The target is alanine--tRNA ligase from unclassified Pelagibacteraceae, possibly a single domain of it.

Target sequence: MLYLEDNYKKEFQTSIIKTIENKIFLKETFFYARSGGQPGDQGTITIENKKLNVIDTVKEEGLFAHIVDQEVNISEGTLISAKILWEKRHRHMRMHTTMHLLCSVLPFYVTGGQIGYEKSRIDFDLGENKYDVQILESQINKLIEEDHMVSYQWITKQELDANPSLVRTLSVQPPNVSGKIRLVKIGEIDLQPCGGTHVKTTKEIKKFKFIKFESKGKQNKRIHFKVED

Starting nanobody, numbered sequentially along the chain: QVQLVETGGGLVQPGGSLKLSCAASGSTIILYEMGWYRQAPGKQRELVATMNTLGNTNSEDSVKGRFTISRDNAKNTVYLQMNSLKPEDTAVYYCNAERLFGFASDYWGQGTQVTVSS

Predicted structure:
């Protein structure tokens, strides 16, 4: 998972492991594979000036399948250049970090989430608590303007179990990568497990906009939001 | 590291009013459940009022209707308006900032003395 080492690697060179139908498997990849409510990356793979469109990236049996819009048969070891569709990836990163800011001001369990390009949603178990949309919007934008650093650390499952305050979900286990769980730290604002991609500082989100509130059940409240330039 | 400084305590006659302030530094109060507690001599510290991050408040029955918790996010300050004070309200009043997730924490101020006597 090379994107965990560098969220900002937009272009890279590697070689093909294999192809199966419309799937390309690479020796190394910075493409994000669909997980945790964050979409898989799109982009291009170029072979001797021929471009192939990557329309999605998914995990299959411990490898990353780069799904293209046509069937392919390309030899193992073929050198390729890859380019991530950065406009979508960066928008997803802005959305994902915004979800962590929402967690910081809404001290409740997360019950769902989905990142989109135009809008995203996050679901909380708010119980009987009420909130003011304008106050929430102001609070998140204040945290954005304060420009907090985003950083990462790794802990064991045992360390996570000793610190239950880190867990924000009731029904979804944190991603486990080779016996370790990655925490995403946003200044002194938020600390939680997450395997997704994030911006470097909160100011990079630019602007949070509330879209609507939706009740999906007695204890499942959905917040729809977007980020603006 | 959050630092909390209470002010506004003092001596007041029964039936009088005081407004306590809790100025916070080191972090923004919007991340915390803020609370006021009090401790009378020889007794355990007891909850008086809380305000969660959403602005929802809760007060103990003994002070309900008399004490009001509020905040000013721009000043990073939480208040306790105390009206209709009684001698049994005499105590040291403490500000608390609590966080349940992530950087779970529990910060306390040094306290301010409130004395209600005739």
């Amino acid at each position: 998972m090379l994107y965990l080492e560098d969220n900002y690697k937009k272009e890279f060179q590697t070689s093909i492991i294999k192809t199966i139908e419309n799937k390309i498997f690479l020796k190394e990849t910075f493409f994000y594979a669909r997980s945790g409510g964050q979409p898989g990356d799109q982009g291009t793979i170029t072979i001797e000036n021929k471009k192939l469109n990557v329309i999605d990236t998914v995990k299959e049996e411990g490898l990353f399948a780069h799904i293209v819009d046509q069937e392919v048969n390309i030899s193992e070891g073929t050198l390729i250049s890859a380019k991530i569709l950065w406009e979508k990836r960066h928008r997803h990163m802005r959305m994902h970090t915004t979800m962590h800011l929402l967690c910081s001001v809404l001290p409740f369990y997360v019950t769902g989430g989905q990142i989109g390009y135009e809008k995203s949603r996050i679901d909380f178990d708010l119980g009987e608590n009420k909130y003011d949309v304008q106050i929430l919007e102001s609070q998140i934008n204040k945290l954005i303007e304060e420009d907090h650093m985003v950083s990462y650390q790794w802990i064991t499952k045992q360390e996570l179990d000793a610190n239950p305050s880190l867990v924000r979900t009731l029904s979804v286990q944190p991603p486990n990568v080779s016996g370790k769980i990655r925490l995403v730290k946003i200044g002194e604002i938020d600390l939680q497990p997450c395997g997704g991609t994030h911006v470097k500082t909160t100011k990079e989100i630019k602007k949070f906009k509330f879209i609507k509130f939706e009740s999906k059940g007695k204890q499942n409240k959905r917040i729809h939001f977007k980020v603006e330039d | 590291q959050v630092q909390l400084v209470e002010t506004g305590g003092g001596l007041v006659q029964p039936g009088g009013s005081l407004k306590l302030s809790c100025a916070a530094s080191g972090s923004t109060i919007i991340l915390y459940e803020m609370g006021w507690y009090r401790q009378a001599p020889g007794k355990q510290r007891e909850l008086v009022a809380t305000m969660n991050t959403l602005g929802n408040t809760n007060s103990e029955d003994s002070v309900k209707g008399r004490f009001t918790i509020s905040r000013d996010n721009a000043k990073n300050t939480v208040y306790l308006q105390m009206n209709s004070l009684k001698p049994e309200d005499t105590a040291v009043y403490y500000c608390n900032a609590e966080r349940l997730f992530g950087f779970a924490s529990d910060y306390w101020g040094q306290g301010t003395q409130v004395t209600v006597s005739s």

All structures and binding effects described here are computed, not measured.

Carrying leucine 31 to alanine and phenylalanine 101 to arginine, the binder is predicted to bind less well than the parent sequence, here the starting nanobody. In the parent, Leu31 of CDR1 rests against the target's Ser104 and Ile189, while Phe101 of CDR3 lies against its Pro107, Phe108, Tyr109 and Arg168. The variant cannot be placed reliably on the target. Alanine offers less nonpolar surface, and arginine would bring positive charge near Arg168, so either could be responsible.

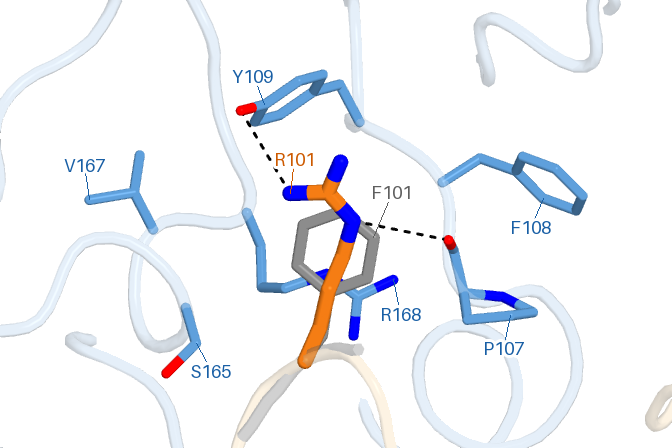
Phenylalanine 101 to arginine near the target's Pro107, Phe108, Tyr109 and Arg168, with the old side chain gray, the new one orange and target residues blue. Here and below, any dashes link polar atoms that lie close in one sampled model; the text goes by what most predictions agree on, which may be fewer bonds.

The variant with asparagine 56 to isoleucine and phenylalanine 103 to valine shows poorer predicted binding. Asn56 in CDR2 hydrogen-bonds to the target's Asn129 and the backbone of its Lys130, and Phe103 in CDR3 covers target residues Lys185 and Glu188 through Leu191. No dependable binding mode emerges for the variant. Isoleucine's side chain cannot form hydrogen bonds, and valine is probably too short to replace the ring.

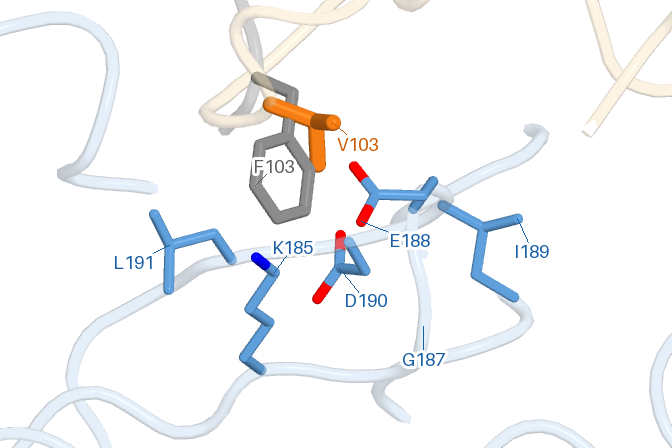
Phenylalanine 103 to valine, with the target's Lys185, Glu188, Ile189, Asp190 and Leu191.

Following phenylalanine 101 to valine and alanine 104 to glycine, the binder is expected to hold the target more weakly. The binder's Ala104 only grazes the target's Ser165, whereas Phe101 has a broad footprint. The variant's position is uncertain. Losing the ring is a plausible cause, but glycine may also loosen CDR3.

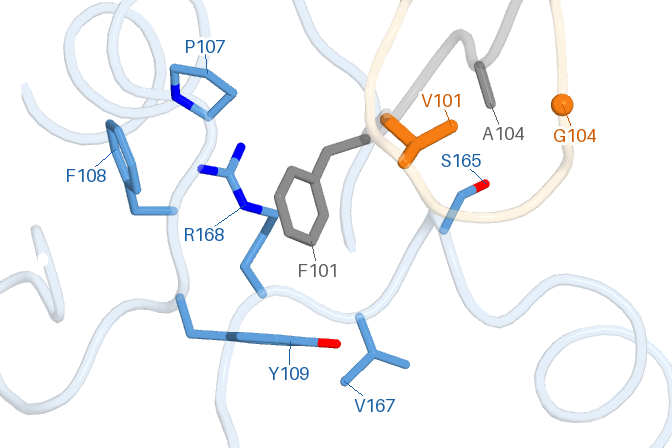
Phenylalanine 101 to valine and alanine 104 to glycine, overlaid on the parent's pose near the target's Pro107, Tyr109 and Ser165.

Threonine 53 to valine with glutamate 98 to aspartate probably makes a worse binder, by prediction. Thr53 in CDR2 hydrogen-bonds to the backbone of the target's Val105 and touches its Pro107, while Glu98 in CDR3 makes no consistent contact. The variant has no trustworthy placement. Valine matches threonine's shape but lacks the hydroxyl, which suggests the hydrogen bond matters, though shortening residue 98 could also disturb the loop.

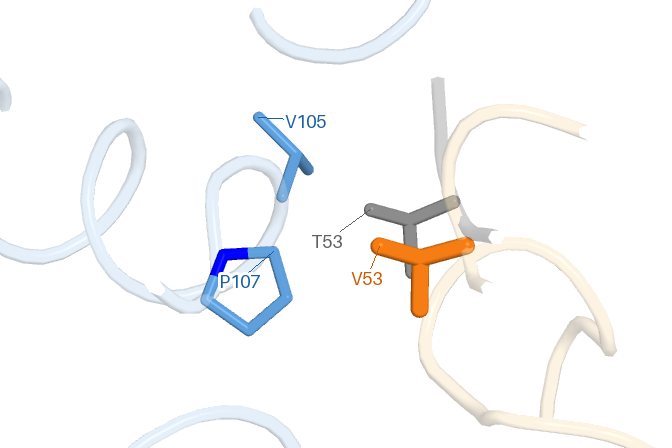
Threonine 53 to valine beside the target's Val105 and Pro107.

Predicted binding after threonine 57 to isoleucine and alanine 104 to proline is better than that of the parent sequence. The binder's residue 57, in CDR2, has no lasting contact before or after. Pro104 now sits against the target's Ser165, which alanine scarcely reached. Proline also restricts the backbone and may steady CDR3, although the two mutations cannot be credited separately. Both are carried forward into the new parent sequence.

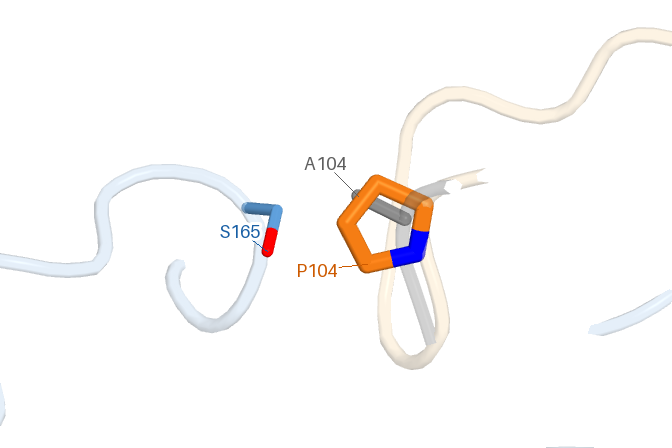
Alanine 104 to proline next to the target's Ser165.

Leucine 54 to proline with proline 104 to alanine is a large predicted loss for binding. Leu54 in CDR2 nestles among the target's Leu106, Phe108, Asn129, Lys130 and Tyr131, a partly hydrophobic patch that suits leucine. The variant cannot be positioned with confidence. Proline at 54 would reach less far and could bend the loop, while alanine at 104 restores the residue that only brushed the target's Ser165.

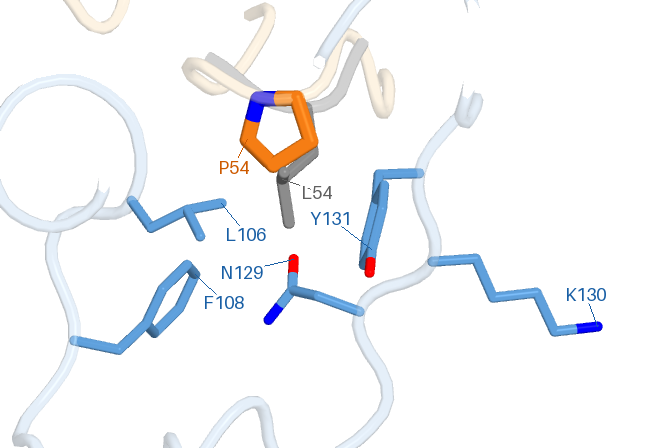
Leucine 54 to proline, overlaid on the parent's pose among the target's Leu106, Phe108, Asn129 and Tyr131.

Carrying threonine 53 to valine and arginine 99 to lysine, the binder is greatly impaired in modelled binding. Arg99 in CDR3 hydrogen-bonds to the backbone of the target's Glu188 and Ile189, and no reliable complex emerges for the variant. Lysine keeps the charge but lacks the broad guanidinium group that can bridge neighbouring carbonyls. Since the hydroxyl of the binder's Thr53 is removed again, lysine's share is unknown.

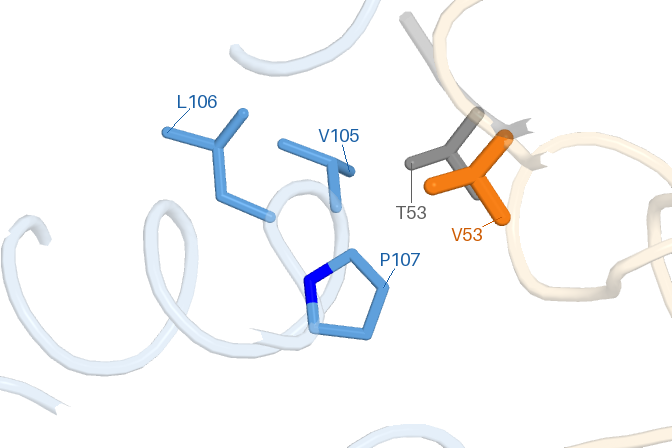
Threonine 53 to valine with the target's Val105, Leu106 and Pro107.

The phenylalanine 103 to proline variant shows much poorer predicted binding. It has no convincing placement, and this time a single mutation is responsible. Proline probably cannot cover the target's surface from Lys185 to Leu191 as the ring does, and it may distort CDR3 as well. That surface includes charged residues, but their carbon chains, together with Ile189 and Leu191, can support an aromatic ring.

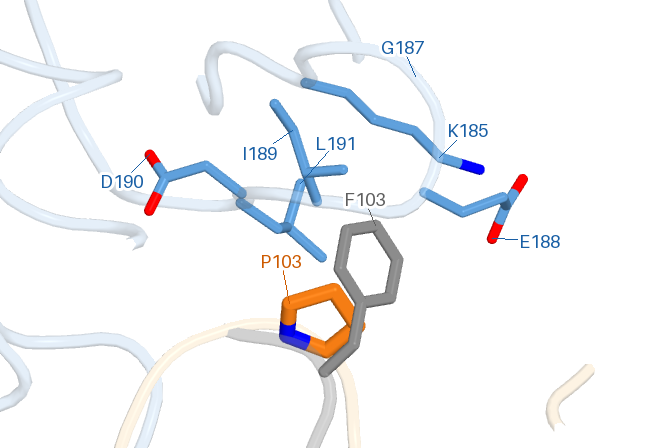
Phenylalanine 103 to proline beside the target's Lys185, Glu188, Ile189, Asp190 and Leu191.

Following glutamate 33 to lysine and leucine 100 to lysine, the binder is predicted to bind more strongly. Residue 33 in CDR1 makes no regular contact in either form, and residue 100 in CDR3 just skims the target's Ser165 in both. The contacts therefore do not explain the gain, though added positive charge might act at a distance. Both lysines join the parent sequence.

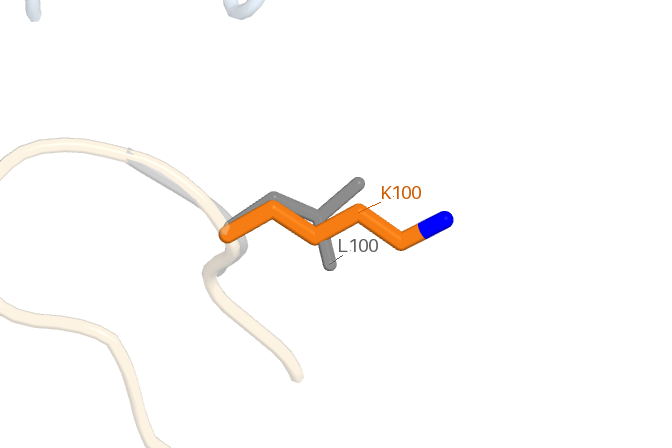
Leucine 100 to lysine, with no target residue near enough to draw.

Isoleucine 30 to alanine with leucine 31 to methionine gives what is computed to be a worse binder. Ile30 in CDR1 leans on Gln139 and Leu143 of a target helix, and alanine loses that contact. Met31 still meets the target's Ser104 and Ile189, as leucine did. The lost packing at position 30 is the likelier cause, although methionine's flexibility may also cost something.

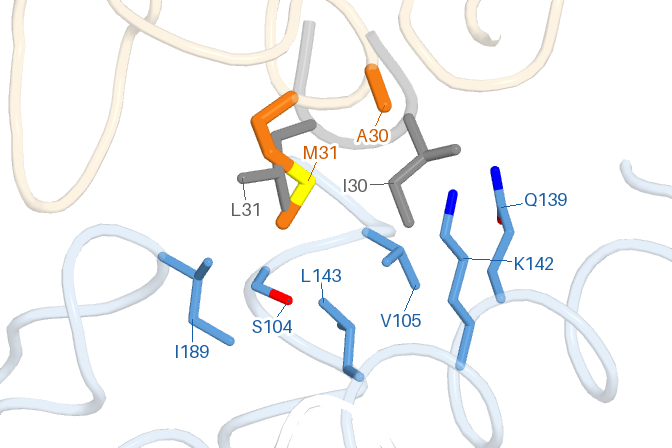
Isoleucine 30 to alanine and leucine 31 to methionine near the target's Ser104, Gln139, Leu143 and Ile189.

Modelled binding after leucine 54 to isoleucine and phenylalanine 101 to proline is far worse than that of the parent sequence. Both original residues touch the target's Phe108, one from CDR2 and one from CDR3, and the variant's placement is unreliable. Isoleucine branches closer to the backbone and may fit differently, while proline removes an aromatic ring and constrains the loop. Either could explain the result.

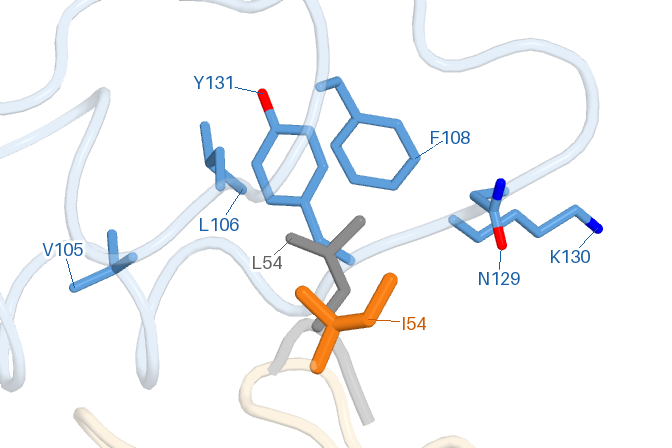
Leucine 54 to isoleucine among the target's Leu106, Phe108, Asn129 and Tyr131.

Glycine 102 to aspartate with phenylalanine 103 to tyrosine is a large loss for predicted binding. Gly102 in CDR3 forms a backbone-to-backbone hydrogen bond with the target's Ser165, so the chains approach closely here. The variant finds no well-defined position. Aspartate adds bulk and negative charge near the target's Asp190, and tyrosine adds a hydroxyl that the site of Phe103 may not accommodate.

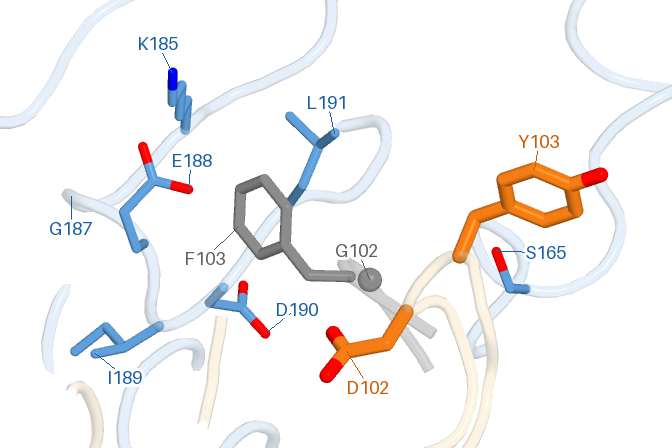
Glycine 102 to aspartate and phenylalanine 103 to tyrosine, overlaid on the parent's pose near the target's Ser165, Ile189 and Asp190.

Carrying glycine 102 to histidine and proline 104 to serine, the binder is predicted to be severely impaired in binding. His102 keeps the backbone bond to the target's Ser165 and adds hydrogen bonds to its Arg168, Asp190 and the backbone of Leu191. However, Ser104 loses proline's contact with Ser165, and the binder's Phe103 no longer rests on the target's Ile189. The new bonds may come at the price of a shifted loop, so extra contacts need not mean a better fit.

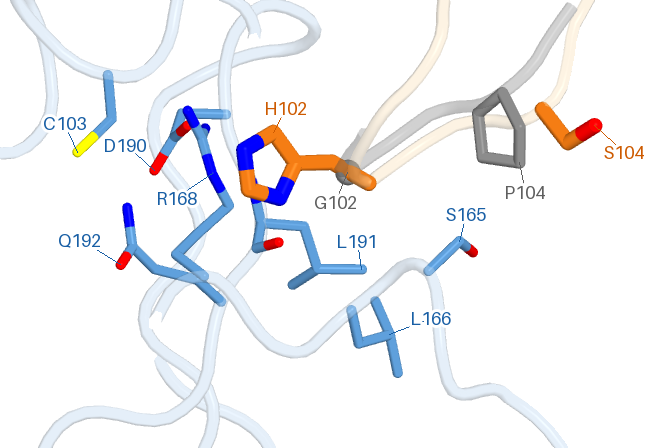
Glycine 102 to histidine and proline 104 to serine near the target's Ser165, Arg168, Asp190 and Leu191.

The aspartate 106 to asparagine variant shows better predicted binding. This CDR3 position has no persistent contact with either side chain, and the binder's Thr53 even stops touching the target's Pro107. Contacts do not account for the improvement, but the mutation again makes the binder's net charge more positive. Asn106 is carried forward.

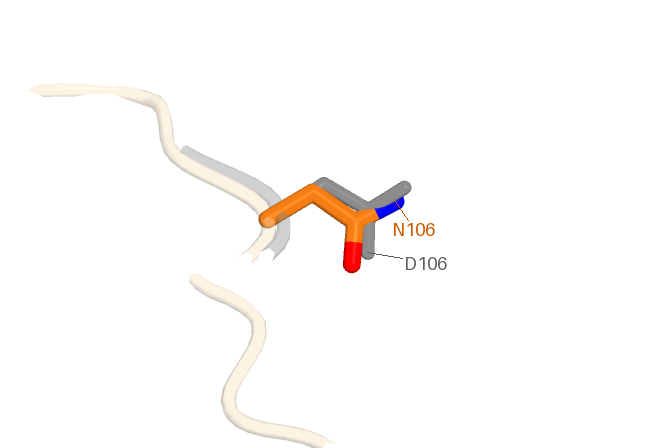
Aspartate 106 to asparagine, with no target residue close enough to show.

Following lysine 100 to arginine, the binder is expected to bind about as strongly as before. Lysine hardly reaches the target's Ser165, whereas arginine lies against its Tyr109 and hydrogen-bonds to it. The charge is unchanged, and the new bond may merely replace one with water. The parent sequence keeps lysine.

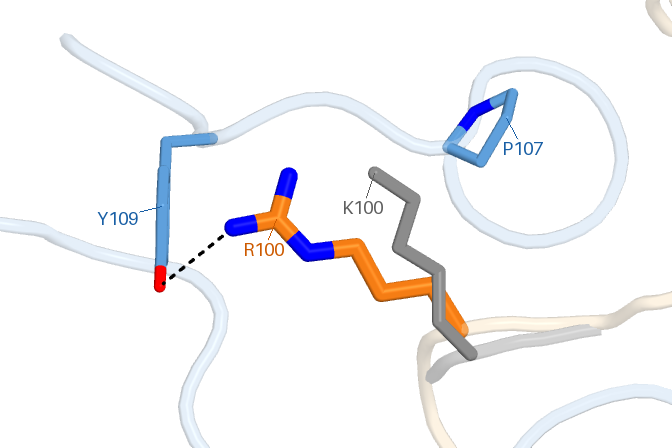
Lysine 100 to arginine beside the target's Pro107 and Tyr109.

Glycine 102 to tryptophan, on its own, makes a much worse binder by prediction. Glycine's backbone bonds to the target's Ser165, but the tryptophan variant cannot be placed with any assurance. Together with the aspartate and histidine variants, this suggests that a side chain here either crowds the interface or disfavors the loop shape that glycine allows.

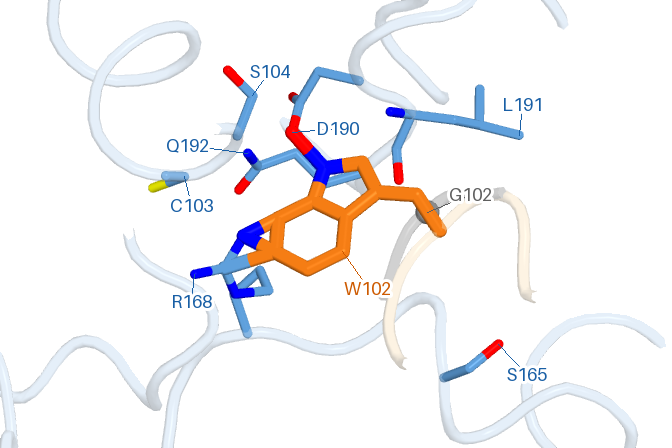
Glycine 102 to tryptophan near the target's Ser165, Arg168, Asp190 and Leu191.

The best design combines glutamate 33 to lysine, threonine 57 to isoleucine, leucine 100 to lysine, alanine 104 to proline and aspartate 106 to asparagine. Its predicted binding is far better than the starting nanobody's, and its modelled interface is moderately confident.

Final sequence: QVQLVETGGGLVQPGGSLKLSCAASGSTIILYKMGWYRQAPGKQRELVATMNTLGNINSEDSVKGRFTISRDNAKNTVYLQMNSLKPEDTAVYYCNAERKFGFPSNYWGQGTQVTVSS

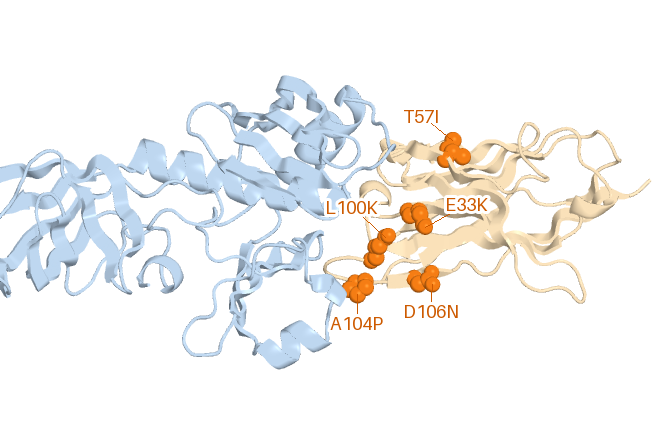
The final complex, with the target pale blue, the binder pale orange and side chains that differ from the start as orange spheres.

The predictions favor a CDR3 with phenylalanine at 101 against the target's Pro107 to Tyr109 and Arg168, glycine at 102 bonded to Ser165, and phenylalanine at 103 over Lys185 and Glu188 to Leu191. Proline at 104 adds packing against the target's Ser165. Aliphatic side chains at binder positions 30, 31 and 54 cover the target's Leu143, Ile189, and Leu106 with Phe108, respectively. The binder's Asn52, Thr53, Asn56 and Arg99 supply hydrogen bonds, mostly to the target's backbone. Support is most direct for Gly102 and Phe103, since the other positions change only in pairs, and Asn52 is never varied.

The predictions argue against adding a side chain at 102, replacing either phenylalanine, shortening the aliphatic residues or removing hydrogen-bonding groups. They favor keeping this core and adjusting its edges, where fewer acidic residues and more positive charge accompany better computed binding.